# Side-chain swaps in a minibinder against a DUF4240 protein

The surface this binder covers is made of helices and neighboring loops, with acidic side chains interspersed among tyrosines. It belongs to a DUF4240 domain-containing protein from Actinomycetes.

Target sequence: MNEDAFWQLIEECRPTGPDPDAERLAGELTDRLAQSPMFVVTGFAEQLSWTLYRLERKEHGEGLSGDAFLYTRCAVVAAGRTAFESVMQDPANFVPYATGQIWAESLLYTPDHAYERITSESWDRNTRYSYESYSNTEG

Starting binder, 91 residues: MNREELRKRFEKALKDREKVLEEMKKKVKFSTPEQRRLAKEIEEILKKMKDLIENLDKYEDLDEAERKFNKHLKDFRLTMRALIIAIPASQ

Here is the predicted structure of the unmutated complex.
Amino acid sequence: MNEDAFWQLIEECRPTGPDPDAERLAGELTDRLAQSPMFVVTGFAEQLSWTLYRLERKEHGEGLSGDAFLYTRCAVVAAGRTAFESVMQDPANFVPYATGQIWAESLLYTPDHAYERITSESWDRNTRYSYESYSNTEG
Amino acid sequence: MNREELRKRFEKALKDREKVLEEMKKKVKFSTPEQRRLAKEIEEILKKMKDLIENLDKYEDLDEAERKFNKHLKDFRLTMRALIIAIPASQ
């Protein structure tokens, strides 16, 4: 899955409006991925992990615990491509997301849930880039 | 990432999670057997992280060490979520 296809899938599944609808987005993404070929599921996981990895910058994570930072980065992805690009251009645009919203975590596991729905097995997810906080030393 | 950089990253990750649990213990009394079991399970996960860090020099494959540590991080998140759900909102 290329980056354009990744963001298009998120846009198609993302609910409209300002509400924190990460749970609804995660449900729609899981449903779409579970009806897709496995290479789409694995490709989405690669893009998601890469995007979360790029959002790990020193300016973004100050004052956040590792998991709060991860959930905050998930909230930026859930907000869509324009929000992501805005944050990447100016660290100040990350501040409104730094609330530690627990429902944004659901986005993280959408390819895992789809994999489990397709195969009836848990997934030992292994992506080229890690989404875990402190894994990106280049930012 | 070399072994010492990875060790520092794992140590920071462990300390962050230890602080999260410690702060939760100050705000919330674990009053049910389920809450106490989940809190105990989180402590066991933190011990696994600590044990991996202490034995990091024994890993020849640092990618394997990272994968195992990241599994502990996921287990922590899922178990912490279960604990939070088991605590009534008015507590």

The binder's first and third helices face the target. Each trial alters the best design so far and is compared with it. Every structure, gain, loss and tie described here is estimated by computation rather than measured.

## Trial 1: K74I

Binder K74, in helix 3, rests against target Y109 and forms a salt bridge with target D112. The predicted effect of isoleucine is strongly negative, and no reliable pose emerges. A short, branched hydrocarbon cannot pair with aspartate, which probably matters here.

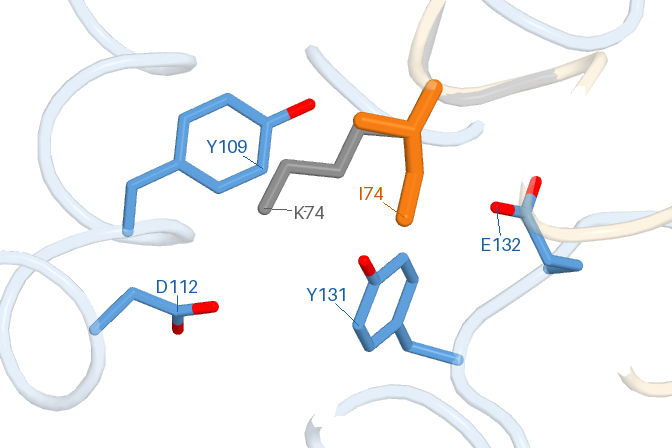
K74I on the earlier design's pose near target Y109 and D112, with the old side chain gray, the new one orange and target residues blue. Each close-up shows one of several predicted models, with close polar atoms joined by dashes; only those that persist from model to model count as bonds in the text.

## Trial 2: A13E

Binder A13, in helix 1, only grazes target Y134. With glutamate, the design is far inferior by the score. The new side chain packs against Y134 but brings its negative charge close to target E132, and repulsion likely outweighs the added packing.

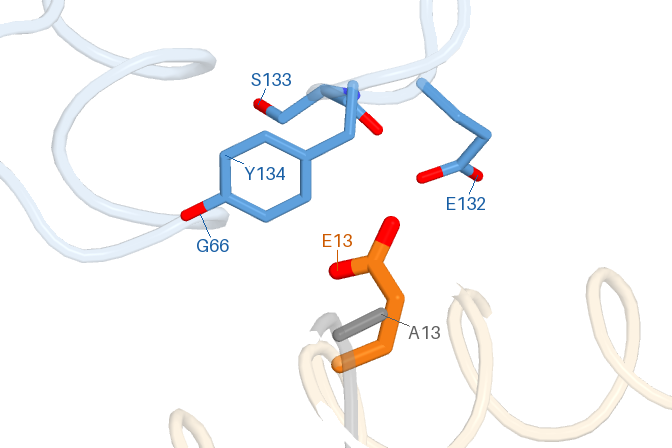
A13E beside target E132 and Y134.

## Trial 3: F76Y

Binder F76, in helix 3, makes marginal contact with target D67. Adding a hydroxyl has a negative predicted effect. The tyrosine still only brushes D67, while binder R17 loses its packing on target G66, so a small shift of the interface may be responsible.

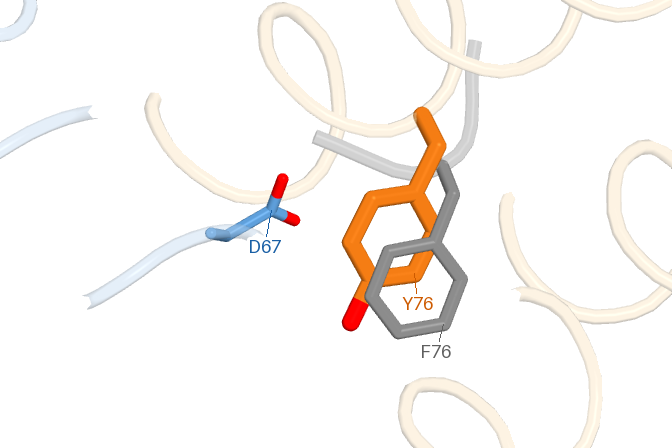
F76Y near target D67.

## Trial 4: K58E and E66Q

Binder K58, in helix 2, has no lasting target contact, and binder E66, in helix 3, skims target S130. The double swap is superior by the score and is carried forward. E58 stays clear of the target, Q66 lightly touches target Y134, and binder F69 now packs on that tyrosine. Removing a negative charge near an acidic surface may help, but neither swap can be credited separately.

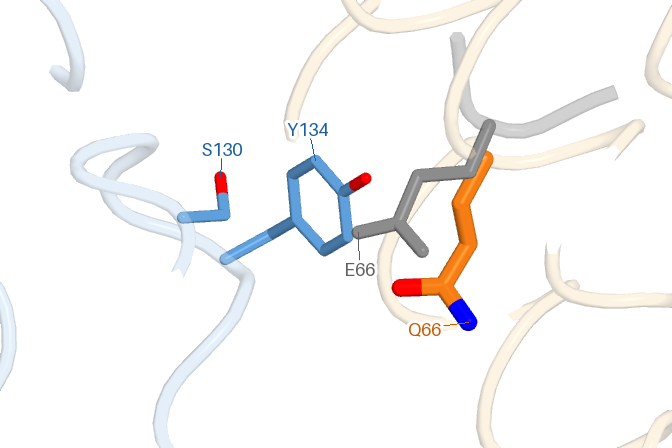
E66Q with target S130 and Y134.

## Trial 5: Q35M

Binder Q35 sits in helix 2 without a steady target contact. The predicted effect of methionine is neutral, so glutamine stays. The new side chain does not engage the target either, consistent with a position outside the interface.

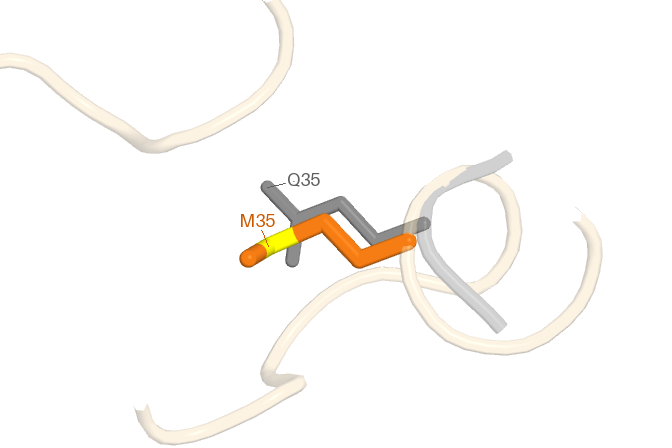
Q35M, with no target residue near enough to draw.

## Trial 6: F10H and Q66N

Binder F10, in helix 1, packs on target Y134, which binder Q66 just reaches. This pair proves inferior by the score. Neither replacement keeps a steady target contact. Binder R9 and K12 gain packing on target S135 and Y134 respectively, but binder M1 leaves target T137, R9 loses its hydrogen bond to the backbone of target N136, and binder F69 leaves Y134. Thinner aromatic packing around Y134 is a plausible cause, though either swap could contribute.

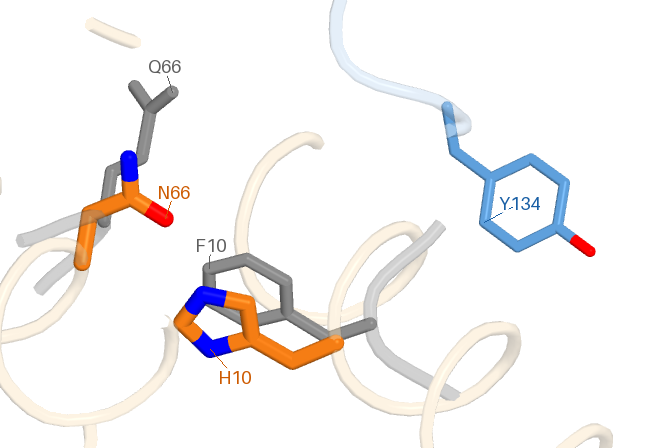
F10H and Q66N around target Y134.

## Trial 7: R67Y and L73Y

In helix 3, binder R67 grazes target N126, and binder L73 lies against target E132 and Y134. Two tyrosines here give a strongly negative predicted effect, with no dependable pose. A ring may be too bulky for the space leucine fills, although the change at binder position 67 could also be responsible.

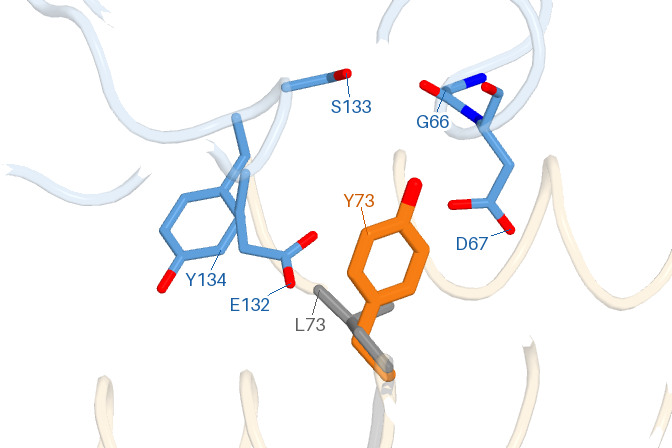
L73Y on the earlier design's pose, near target D67, E132 and Y134.

## Trial 8: R17S

Binder R17, in helix 1, packs on target G66 and forms a salt bridge with target D67. The serine variant is much inferior by the score and cannot be placed with confidence. Serine has neither the reach nor the charge of arginine, suggesting that these contacts help anchor helix 1.

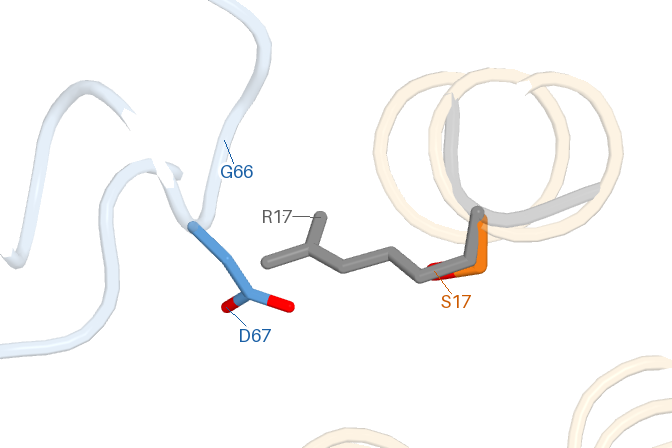
R17S on the earlier design's pose, beside target G66 and D67.

## Trial 9: R77Y

Binder R77, in helix 3, packs on target D67, L70 and Y71, forms salt bridges with target D67 and E132, and hydrogen-bonds to target Y109. For tyrosine, the predicted effect is heavily negative, and the pose is uncertain. Tyrosine can pack and donate a hydrogen bond, but it cannot balance two carboxylates, which likely contributes to the loss.

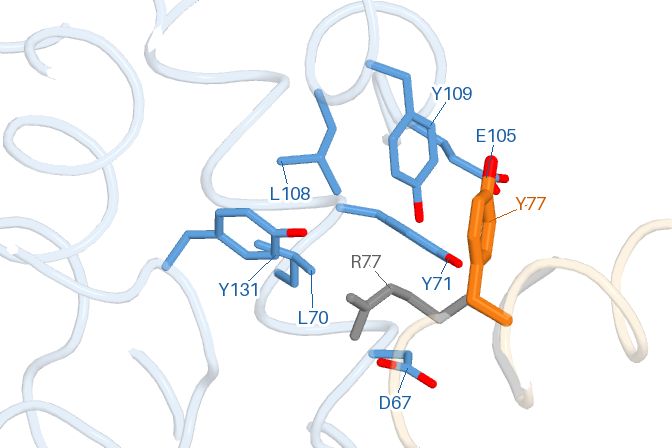
R77Y on the earlier design's pose, among target D67, L70, Y71 and Y109.

## Trial 10: R17T and R77F

Binder R17 and R77 both pair with target D67, and R77 also pairs with target E132. By the score, replacing them with threonine and phenylalanine is far inferior. No trustworthy pose is found. D67 loses both of these positive partners, a likely cause, though the share of each swap is unknown.

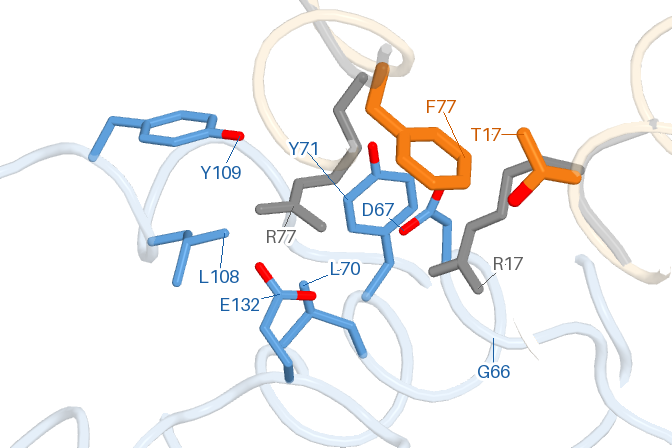
R17T and R77F on the earlier design's pose, around target G66, D67 and E132.

## Trial 11: R67N and N70L

Binder R67 brushes target N126. Binder N70, in helix 3, hydrogen-bonds to target S130 and Y134 and packs on target E132 and Y134. Together the swaps have a large negative predicted effect and leave the pose unresolved. Leucine is close to asparagine in size but its side chain makes no hydrogen bonds. That may explain the result, as may the loss of arginine's charge.

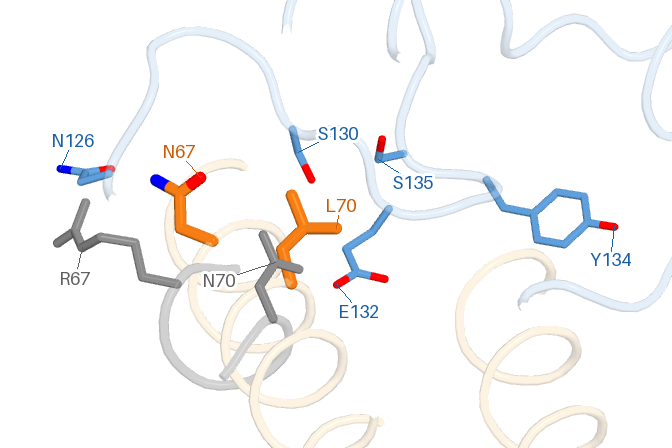
R67N and N70L near target N126, S130, E132 and Y134.

## Trial 12: R77K and R81Q

Binder R77 bridges target D67 and E132, while binder R81, one helical turn along, forms a salt bridge with target E105. The variant comes out far inferior by the score, without a convincing pose. Lysine keeps the charge but lacks arginine's flat group of several hydrogen-bond donors, and glutamine is uncharged. Either change could be costly.

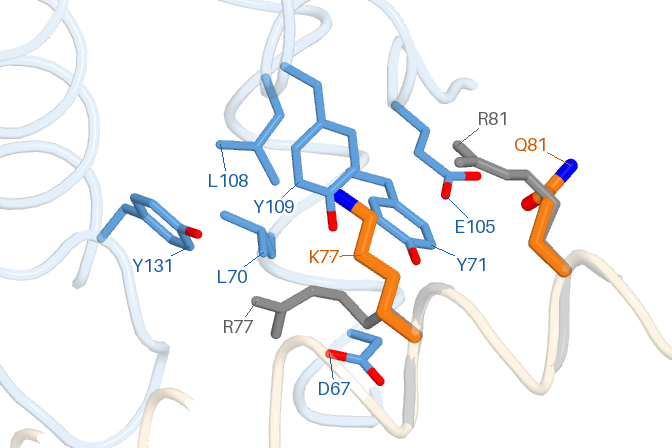
R77K and R81Q on the earlier design's pose, near target D67, Y71, E105 and Y109.

## Trial 13: K12A

Binder K12, in helix 1, packed on target Y134 at the start but has no steady target contact in the best design so far. The predicted effect of alanine is positive, and this swap joins K58E and E66Q. A12 makes no steady contact either, so contacts do not explain the gain. Alanine's preference for helices is one possibility.

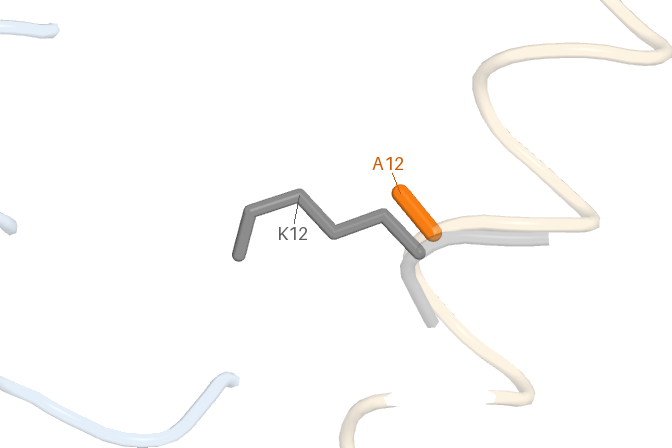
K12A, with no target residue within drawing range.

## Trial 14: M1L and R67K

Binder M1, in the loop at the chain's beginning, packs on target T137, and binder R67 has a glancing contact with target N126. These conservative swaps are inferior by the score. Both contacts survive, but binder N70 loses its hydrogen bond to target S130. That indirect change may account for the decline, and it cannot be traced to one swap.

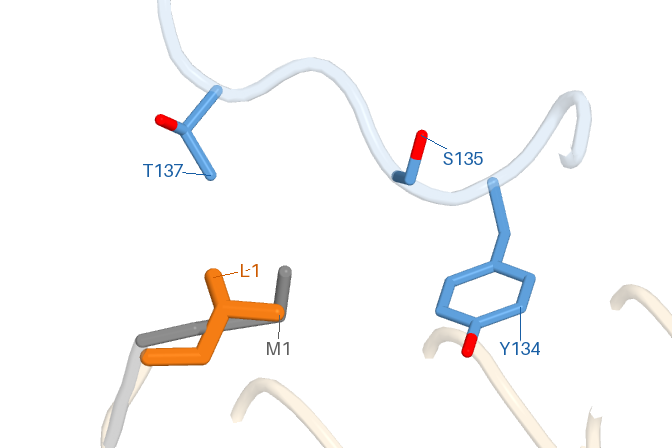
M1L near target Y134, S135 and T137.

## Trial 15: R67K and R81Q

Binder R67 just reaches target N126, and binder R81 pairs with target E105. Here the predicted effect is sharply negative, and no reliable pose remains. R67K was compatible with a pose in trial 14, so suspicion falls on the lost salt bridge to E105, although R81Q is not tested alone.

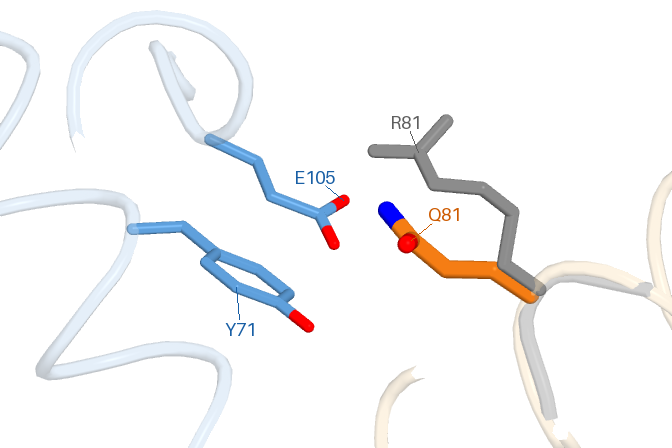
R81Q on the earlier design's pose, beside target Y71 and E105.

## Trial 16: N70H

Binder N70 hydrogen-bonds to target S130 and Y134 while resting on target E132 and Y134. Histidine is inferior by the score. It keeps the packing and the bond to Y134 but loses the bond to S130. Binder M1, R17 and F69 also lose their packing on target T137, G66 and Y134 respectively. The larger ring may nudge the binder out of its close fit.

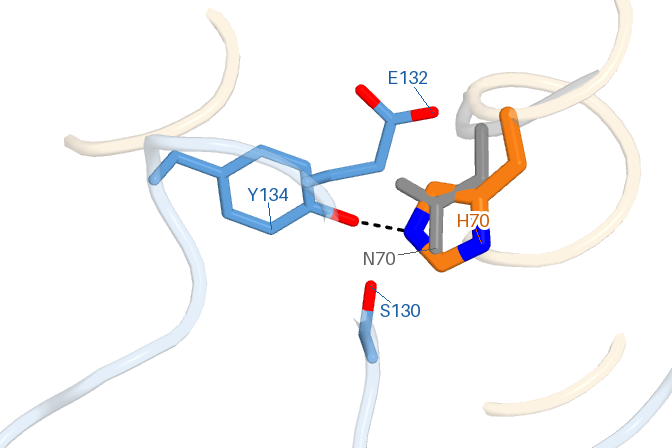
N70H with target S130, E132 and Y134.

## Trial 17: R77L

Binder R77 combines packing on target D67, L70 and Y71 with polar links to target D67, E132 and Y109. Leucine brings a large negative predicted effect, and the binder has no dependable placement. Hydrophobic packing alone appears insufficient: like the other replacements here, leucine cannot reproduce arginine's network of bonds.

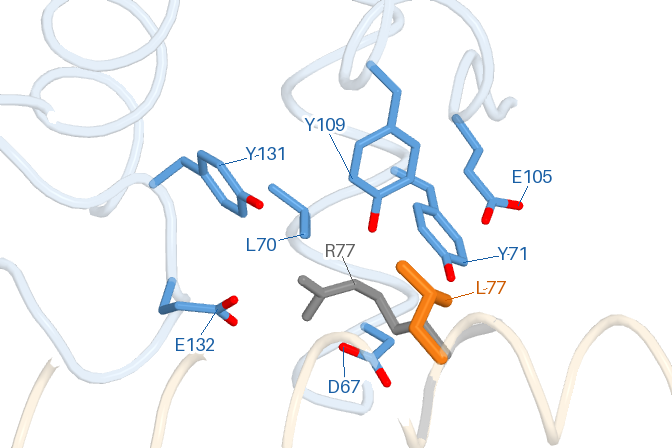
R77L on the earlier design's pose, among target D67, L70, Y71, Y109 and E132.

## The resulting design and what the target wants

The best design overall comes from trial 13 and carries K12A, K58E and E66Q. It is far superior to the start by the score, and its interface is predicted with confidence.

Final binder: MNREELRKRFEAALKDREKVLEEMKKKVKFSTPEQRRLAKEIEEILKKMKDLIENLDEYEDLDEAQRKFNKHLKDFRLTMRALIIAIPASQ

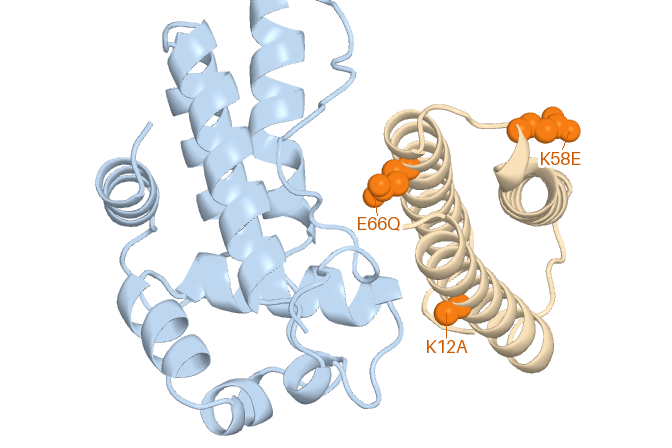
The whole final complex, with the target pale blue, the binder pale orange and the side chains that differ from the start as orange spheres.

The predictions favor long, positively charged binder side chains facing the target's acids. Binder R77 spans target D67 and E132, binder R17 also pairs with D67, and binder K74 meets target D112. Uncharged single swaps at each of these positions are very costly. Binder R81, opposite target E105, also looks worth keeping, though its evidence comes from paired swaps.

Around target Y134, the predictions favor hydrophobic packing from binder F10, F69 and L73, with a compact asparagine at binder position 70 bonding to target S130 and Y134. Binder R9 and D16 add hydrogen bonds to the target's backbone, and binder L78 packs on target Y109, though these three are untested.

The computed gains come from the margins of the interface and beyond, with its charged center left intact. The predictions argue against an acid at binder position 13 near target E132, against tyrosine at binder position 76 or histidine at 70, and against trading the salt bridges for neutral side chains.